# Side-chain swaps in a minibinder against a putative pre-16S rRNA nuclease

The target is a putative pre-16S rRNA nuclease from Nitrosomonadales, possibly one domain of the full protein.

Target sequence: MFDMAPSSNIRPNTNVIAFDFGEKKIGVAIGNSITKTAHPLETIRKVKKSERIEIIENLLNEWEPGIVVVGLPLNEDGTESRLTLLAQNFAKKIKNRFQVPIVMVDERYTSVEAKILLNENVKSIKKGNQVIDQVAAQIILGSYFDRS

Starting binder sequence: PEEPPADEELRARRRRRIRRLFFILFDMLRALLRRLARGELNGGDIVEIIEALFQALEQLFRAIREAEAAEQ

Folding the sequences together gives this model.
Amino acid sequence: MFDMAPSSNIRPNTNVIAFDFGEKKIGVAIGNSITKTAHPLETIRKVKKSERIEIIENLLNEWEPGIVVVGLPLNEDGTESRLTLLAQNFAKKIKNRFQVPIVMVDERYTSVEAKILLNENVKSIKKGNQVIDQVAAQIILGSYFDRS
Amino acid sequence: PEEPPADEELRARRRRRIRRLFFILFDMLRALLRRLARGELNGGDIVEIIEALFQALEQLFRAIREAEAAEQ
Repeated sequence: MFDMAPSSNIRPNTNVIAFDFGEKKIGVAIGNSITKTAHPLETIRKVKKSERIEIIENLLNEWEPGIVVVGLPLNEDGTESRLTLLAQNFAKKIKNRFQVPIVMVDERYTSVEAKILLNENVKSIKKGNQVIDQVAAQIILGSYFDRS
Repeated sequence: PEEPPADEELRARRRRRIRRLFFILFDMLRALLRRLARGELNGGDIVEIIEALFQALEQLFRAIREAEAAEQ
């Protein structure tokens, strides 16, 4: 009930940020829940937790997303890995610190079209590692939109 | 390792946000026009899209004002 955002009390913000969590790099994408469009935004390369959270805080302040999406990196058979647990902890930390709704998206169930897009982008942008992570976040966000 | 000076990094970040907001706004308008051309809009859809466009426009103008204020 206590909402500190001035104008968001009247209607939810339609921006959505998606994270492709990794221990060394976090891919970031931005989208809109009304048009269901997703765009790569940036890659966070800071491994120190304090630096990462500061960048994420700036992103959330700048974009004011109504919801945050985080990829759930399960093993192919659906079991959890160490990376799965780290991604869940990452999502919990963001939710608790910034009080933003979080949705986890199972990365195994991306659409055939999203997988084709990722393959095409990897071939054309493999020169820059950052862009690959941003595109992965874009795919996660697209998968979220497909399910909602 | 240390990044570029903080004020330069902040200016670059503001410019990137403004560029991305323009792109998002353009993409939203394009999606709206495509749906209009196909006759796929109803009154509820129109209101939702207009509200989203207004929100994106407010964010864009706010980002521009903040960037201008930071330069003074």

All the structures and binding outcomes here come from computer prediction, and none has been measured.

## E3->R

The first mutant reverses a charge in the loop at the binder's N-terminus. We cannot say what E3 touches, because the starting design, our initial baseline, has no reliable placement on the target. The predicted outcome of E3->R is no real change in binding. R3 finds no consistent partner, so its charge probably has little to act on. We keep E3.

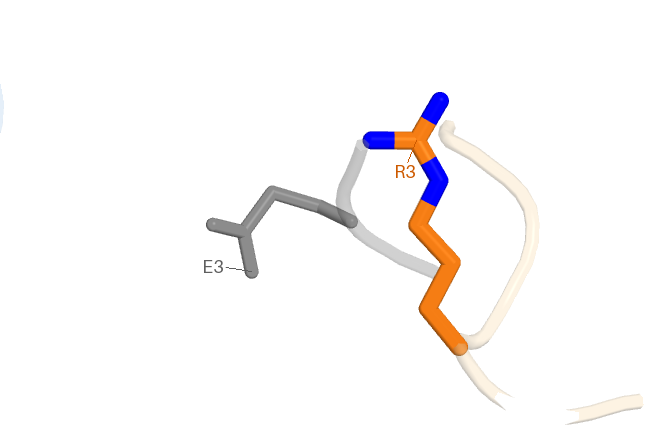
E3->R with the old binder overlaid on the new pose and no target residue near enough to draw; close-ups show the old side chain in gray, the new one in orange and target residues in blue. Dashes in these pictures mark polar contacts in a single prediction; some don't hold up in repeat predictions, and the text doesn't count them.

## D27->N

This swap turns a carboxylate on the binder's first helix into a neutral amide of similar size. D27 likewise has no contacts we can assign. Relative to the baseline, D27->N weakens the predicted association. The negative charge may be useful, but the mutant's placement is also uncertain, so no contact explains the loss. D27 stays.

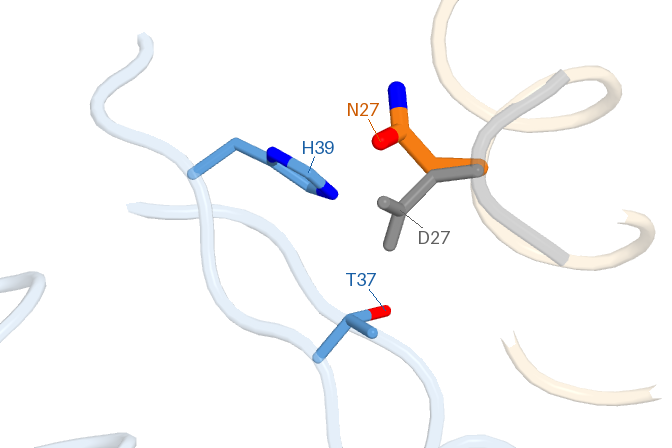
D27->N, shown with target residues T37 and H39.

## I49->V

On the binder's second helix, this mutant trims one carbon from I49, whose partners are unknown in the unsettled baseline. The thing to know about I49->V is that it leaves the modelled interaction about where it was. The binder still has no definite position, so we learn little about this site and keep isoleucine.

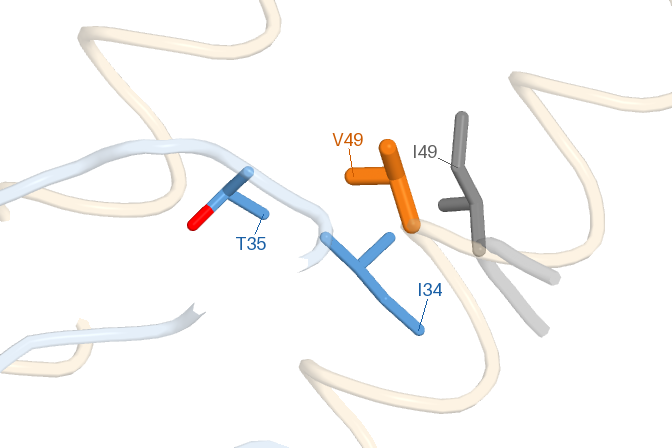
I49->V, shown with target residues I34 and T35.

## F23->N

Back on the first helix, a large aromatic with no assignable contacts becomes a small polar amide. When F23->N is introduced into the baseline, predicted binding improves greatly. The binder now takes a defined position, with N23 resting against H39 on a target strand. My guess is that the phenyl ring kept the helix from seating there, whereas asparagine fits and suits a polar neighbor. This mutant becomes the baseline.

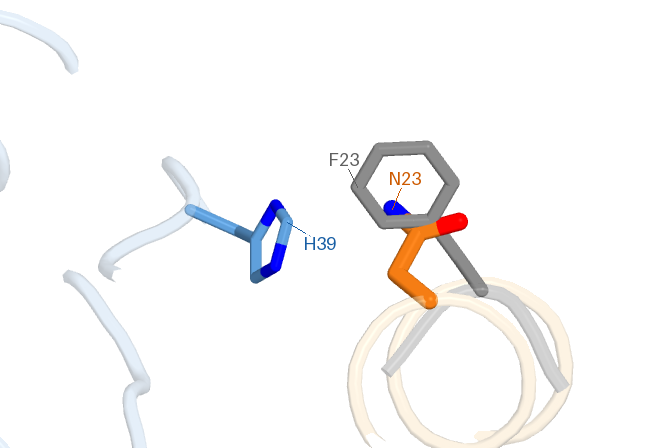
F23->N, shown with target residue H39.

## R20->Y

Binder R20, about a turn before N23, lies against target I30, H39 and W63 and hydrogen-bonds to the backbone of target P40. The computed outcome of R20->Y is a large loss of binding.

Tyrosine keeps the packing partners but misses the backbone bond. Farther along, binder N23 leaves target H39, and binder D27 loses its hydrogen bond to target T37. A new salt bridge from binder E51 to target R11 does not make up for this. A rigid ring probably cannot follow arginine's path and disturbs the neighboring turns. R20 stays.

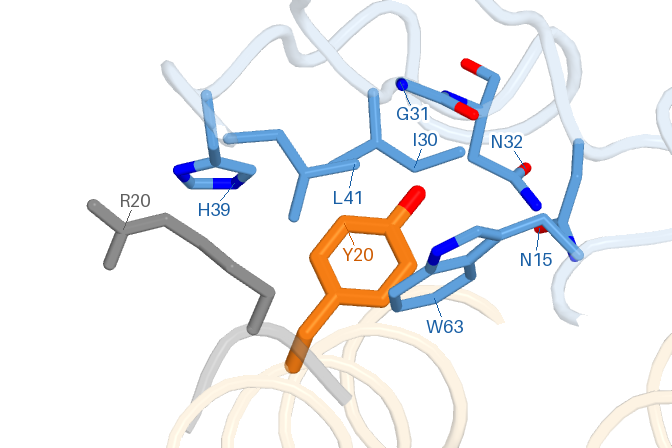
R20->Y, shown with target residues N15, I30, G31, N32, H39, L41 and W63.

## D27->E

In the baseline, binder D27 packs against target T35 and T37 and hydrogen-bonds to T37 and H39. Glutamate keeps the charge and adds a methylene. Relative to the baseline, D27->E sharply weakens the predicted association.

E27 still touches target T35 and bonds to T37, but loses the H39 bond and the packing against T37. Binder R16 and R20 lose their bonds to the backbone of target L41 and P40, respectively, and binder N23 comes off H39. In this background, the extra length seems to shift the helix along its whole contact face. We keep aspartate.

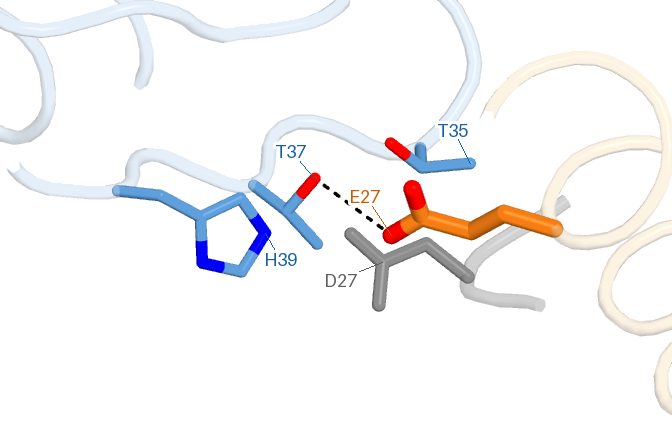
D27->E, shown with target residues T35, T37 and H39.

## Q59->K

From the binder's second helix, Q59 hydrogen-bonds to target N15 and to the backbone of target W63. The thing to know about Q59->K is that it greatly weakens the predicted interaction. The binder can no longer be placed with confidence. An amide can both donate and accept hydrogen bonds, while charged lysine only donates, so it plausibly cannot serve the same partners. Q59 is retained.

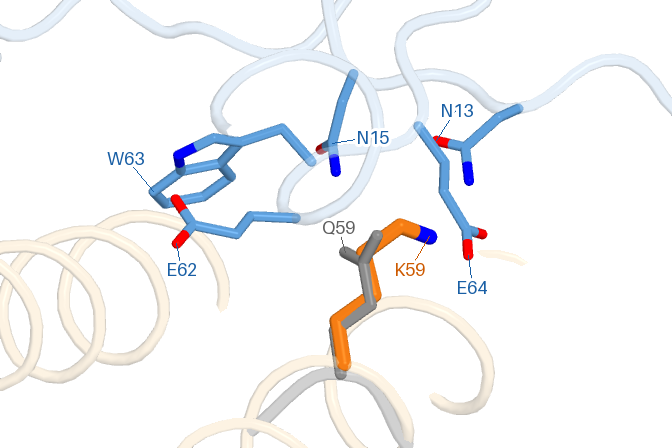
Q59->K, with the mutant overlaid on the baseline's pose beside target residues N13, N15, E62, W63 and E64.

## R20->H

Here a shorter, mostly neutral imidazole replaces the arginine that spans target I30, H39 and W63 and bonds to the P40 backbone. When R20->H is introduced into the baseline, modelled binding is much weaker.

Histidine keeps the P40 bond and touches target L41 and W63, but gives up I30 and H39. Binder R16 loses its bond to the target L41 backbone, binder N23 leaves target H39, and binder D27 leaves target T35. The P40 bond alone is evidently insufficient, and arginine's reach, flexibility or charge probably matters too. The baseline stands.

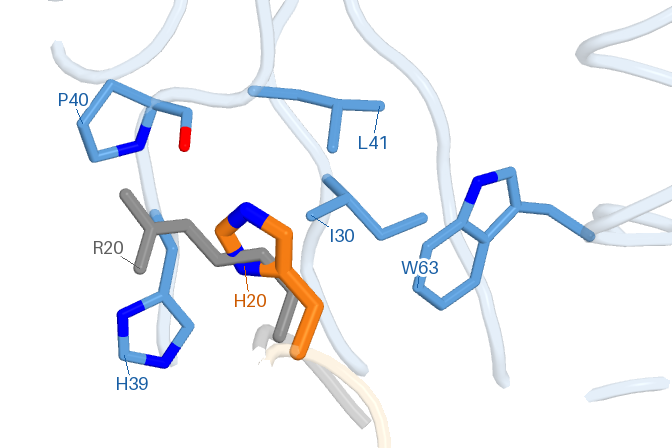
R20->H, shown with target residues I30, H39, P40, L41 and W63.

## R16->W

A turn earlier on the same helix, binder R16 hydrogen-bonds to the backbone of target L41. The predicted outcome of R16->W is a severe loss of binding. The complex no longer settles into a dependable arrangement, leaving no new contacts to inspect. The broad, rigid indole may simply be too bulky beside this strand. We keep R16.

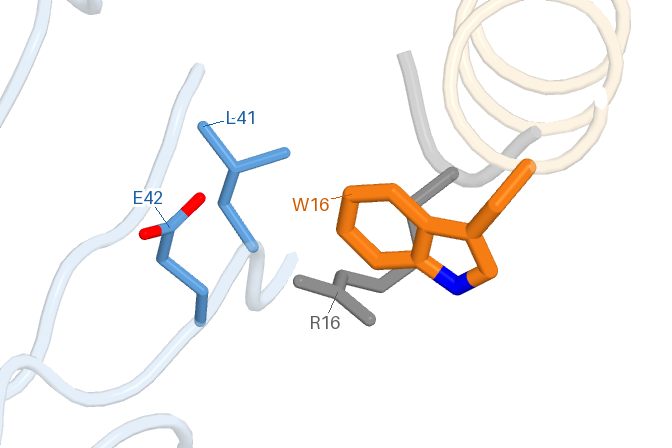
R16->W, shown with target residues L41 and E42.

## R16->N

This mutant replaces the same arginine, the donor to the target L41 backbone, with a short neutral amide. Relative to the baseline, R16->N does not appreciably alter the predicted association. Asparagine makes the backbone bond too, and binder R20 picks up packing against target P40. Neither length nor positive charge appears necessary at position 16. With no clear gain, R16 stays.

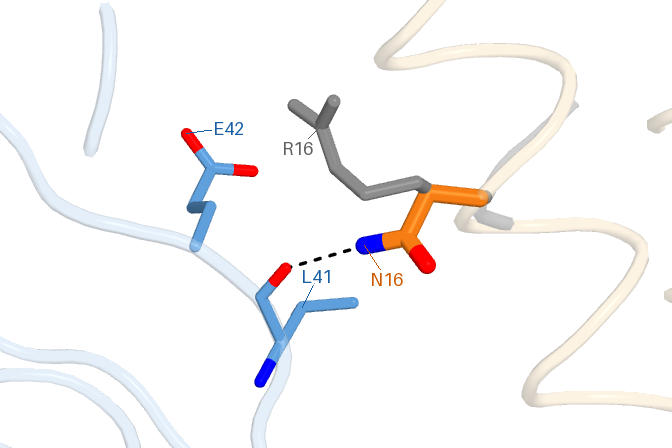
R16->N, shown with target residues L41 and E42.

## M28->L

Binder M28, on the first helix, touches target N32 and T35, where a strand runs into a loop. The thing to know about M28->L is that it greatly strengthens the predicted interaction.

Leucine keeps target T35 and trades the polar N32 for I34 in the loop. A branched aliphatic side chain is a natural partner for isoleucine, and it has less flexibility to lose on binding than methionine. Either could contribute. The new baseline carries both N23 and L28.

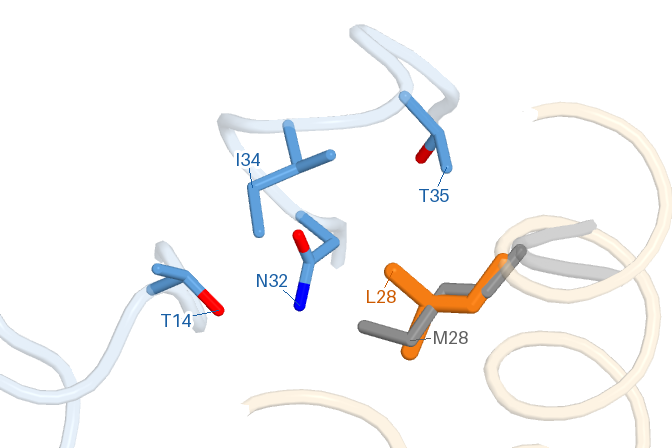
M28->L, shown with target residues T14, N32, I34 and T35.

## R13->L

Early in the first helix, binder R13 forms salt bridges with target E42, on a strand, and E62, on a helix. When R13->L is introduced into the baseline, predicted binding falls steeply. Leucine brushes E42 but can pair with neither carboxylate. The likely cost is the loss of an electrostatic anchor at this end of the interface. R13 is kept.

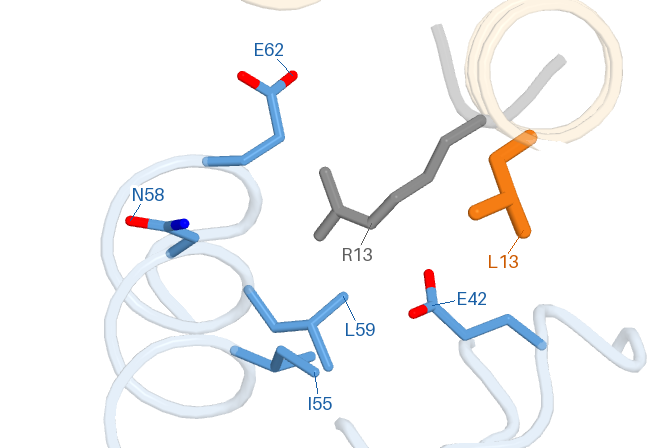
R13->L, shown with target residues E42, I55, N58, L59 and E62.

## E71->L

Binder E71 sits at the C-terminal end of the second helix and has no persistent contact with the target. The computed outcome of E71->L is essentially unchanged binding. Leucine finds no partner either, presumably because the position is too remote for its chemistry to matter. The baseline keeps E71.

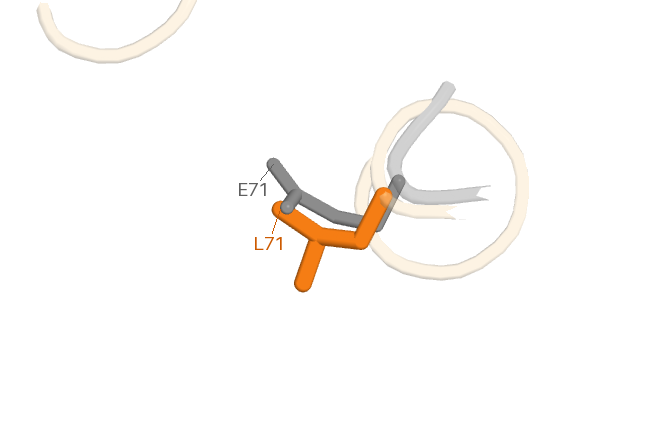
E71->L, with no target residue near enough to draw.

## L21->Y

Binder L21, on the first helix, packs against the indole of target W63. Relative to the baseline, L21->Y greatly weakens the modelled association. Tyrosine still touches W63 and even adds a hydrogen bond to the backbone of target E62, so the contacts do not explain the drop. Perhaps the larger ring fits poorly, or burying its hydroxyl costs more than the bond returns. Leucine stays.

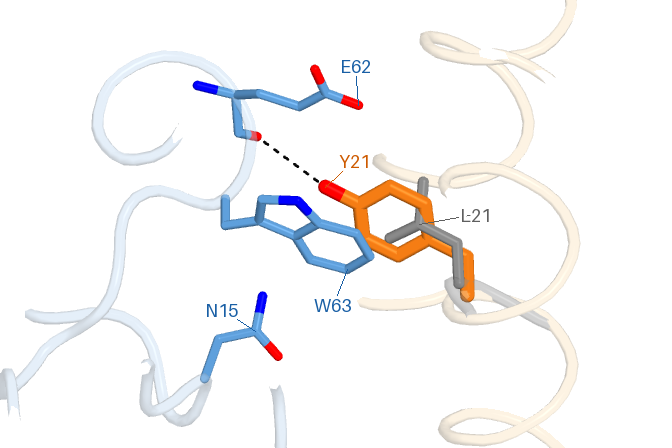
L21->Y, shown with target residues N15, E62 and W63.

## D27->E alongside L28

The glutamate swap now goes into a baseline with leucine next door. As before, binder D27 packs against target T35 and T37 and bonds to T37 and H39. The thing to know about D27->E here is that it leaves the predicted interaction roughly as it was.

E27 keeps all of aspartate's contacts, although binder I24 loses touch with target W63. The two backgrounds differ only at position 28, so L28 may steady the helix enough to absorb the extra methylene. A swap's effect can depend on its neighbors. D27 remains.

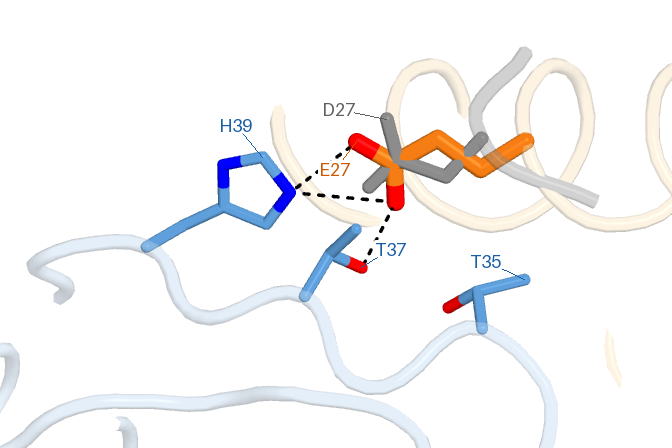
D27->E in the L28 background, shown with target residues T35, T37 and H39.

## R16->L

In the current baseline, binder R16 both packs against target L41 and bonds to its backbone. When R16->L is introduced, predicted binding is essentially unchanged. Leucine keeps the packing without the bond, and binder Q55 gains a hydrogen bond to target N13. The L41 bond thus looks dispensable here, which supports bulk as the trouble with tryptophan. R16 is retained.

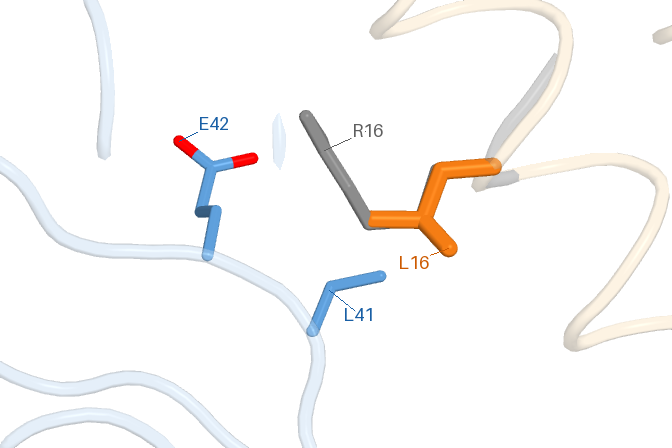
R16->L, shown with target residues L41 and E42.

## R20->W

This swap puts an indole in place of binder R20, which still lies across target I30, H39 and W63 and bonds to the P40 backbone. The predicted outcome of R20->W is a large loss of binding.

Tryptophan keeps those packing partners and adds target L41, but lacks the P40 bond. Binder N23 comes away from target H39, and binder I24 from target W63. Every ring tried at position 20 breaks that N23 contact, which suggests the site needs a slender, flexible side chain for the helix to seat properly. R20 stays.

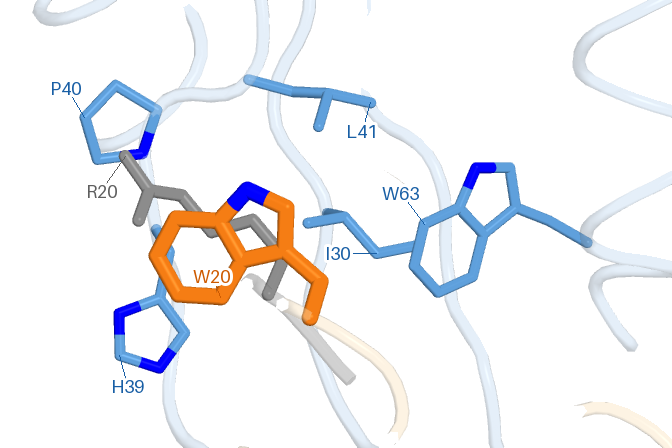
R20->W, shown with target residues I30, H39, P40, L41 and W63.

## R13->G

Glycine removes the side chain with which binder R13 bridges target E42 and E62. Relative to the baseline, R13->G sharply weakens the predicted association. G13 makes no lasting target contact. Glycine may also loosen the helix, but helix-friendly leucine suffers a large loss too, so the missing salt bridges are the likelier common cause. We keep R13.

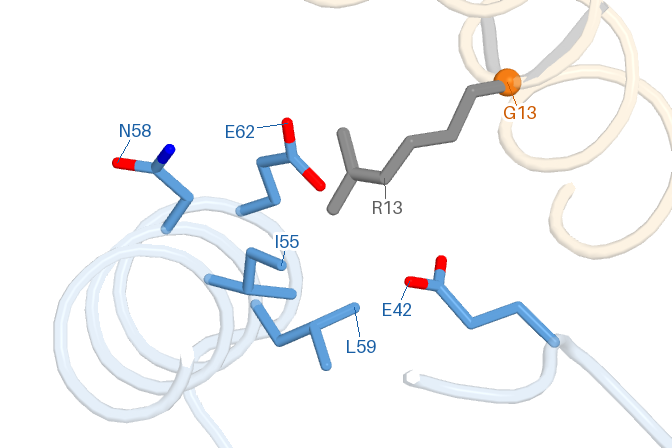
R13->G, shown with target residues E42, I55, N58, L59 and E62.

## The resulting design

The best design overall carries F23->N and M28->L. It is predicted to bind far better than the start, and its modelled interface is confidently defined.

Final binder sequence: PEEPPADEELRARRRRRIRRLFNILFDLLRALLRRLARGELNGGDIVEIIEALFQALEQLFRAIREAEAAEQ

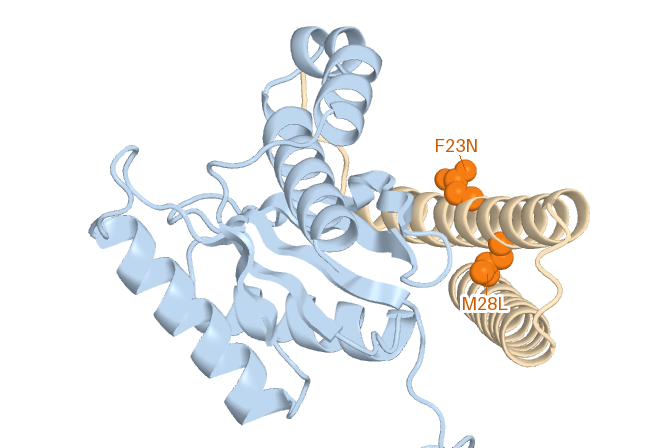
The whole final complex, with the target in pale blue, the binder in pale orange and the side chains that differ from the start as orange spheres.

## What this target wants from a binder

The predictions favor a helix laid across the target's strands and the neighboring W63, anchored at one end by a positive charge, R13, that pairs with target E42 and E62. In the middle they favor arginine at binder position 20, which packs against target I30, H39 and W63 while reaching the P40 backbone. A compact aliphatic residue, L21, suits target W63, which binder R17 and I24 also touch.

Farther along, the preferred residues are a small amide at binder position 23 against target H39, a carboxylate at 27 for target T37 and H39, and leucine at 28 against target I34 and T35. Aspartate is the safer acid, since glutamate is tolerated only in the L28 background.

On the second helix, the predictions favor glutamine at 59 for target N15 and the W63 backbone. Binder E48 and E51 touch target I34 and R11, respectively, and binder R62 pairs with target E64, though no swap tests these.

Binder position 16 accepts arginine, asparagine or leucine, and the swaps at 3 and 71 make little difference. The models argue against removing the charge at 13, putting lysine at 59, and placing the aromatic rings tried at 16, 20, 21 and 23, even where a ring brings a new contact.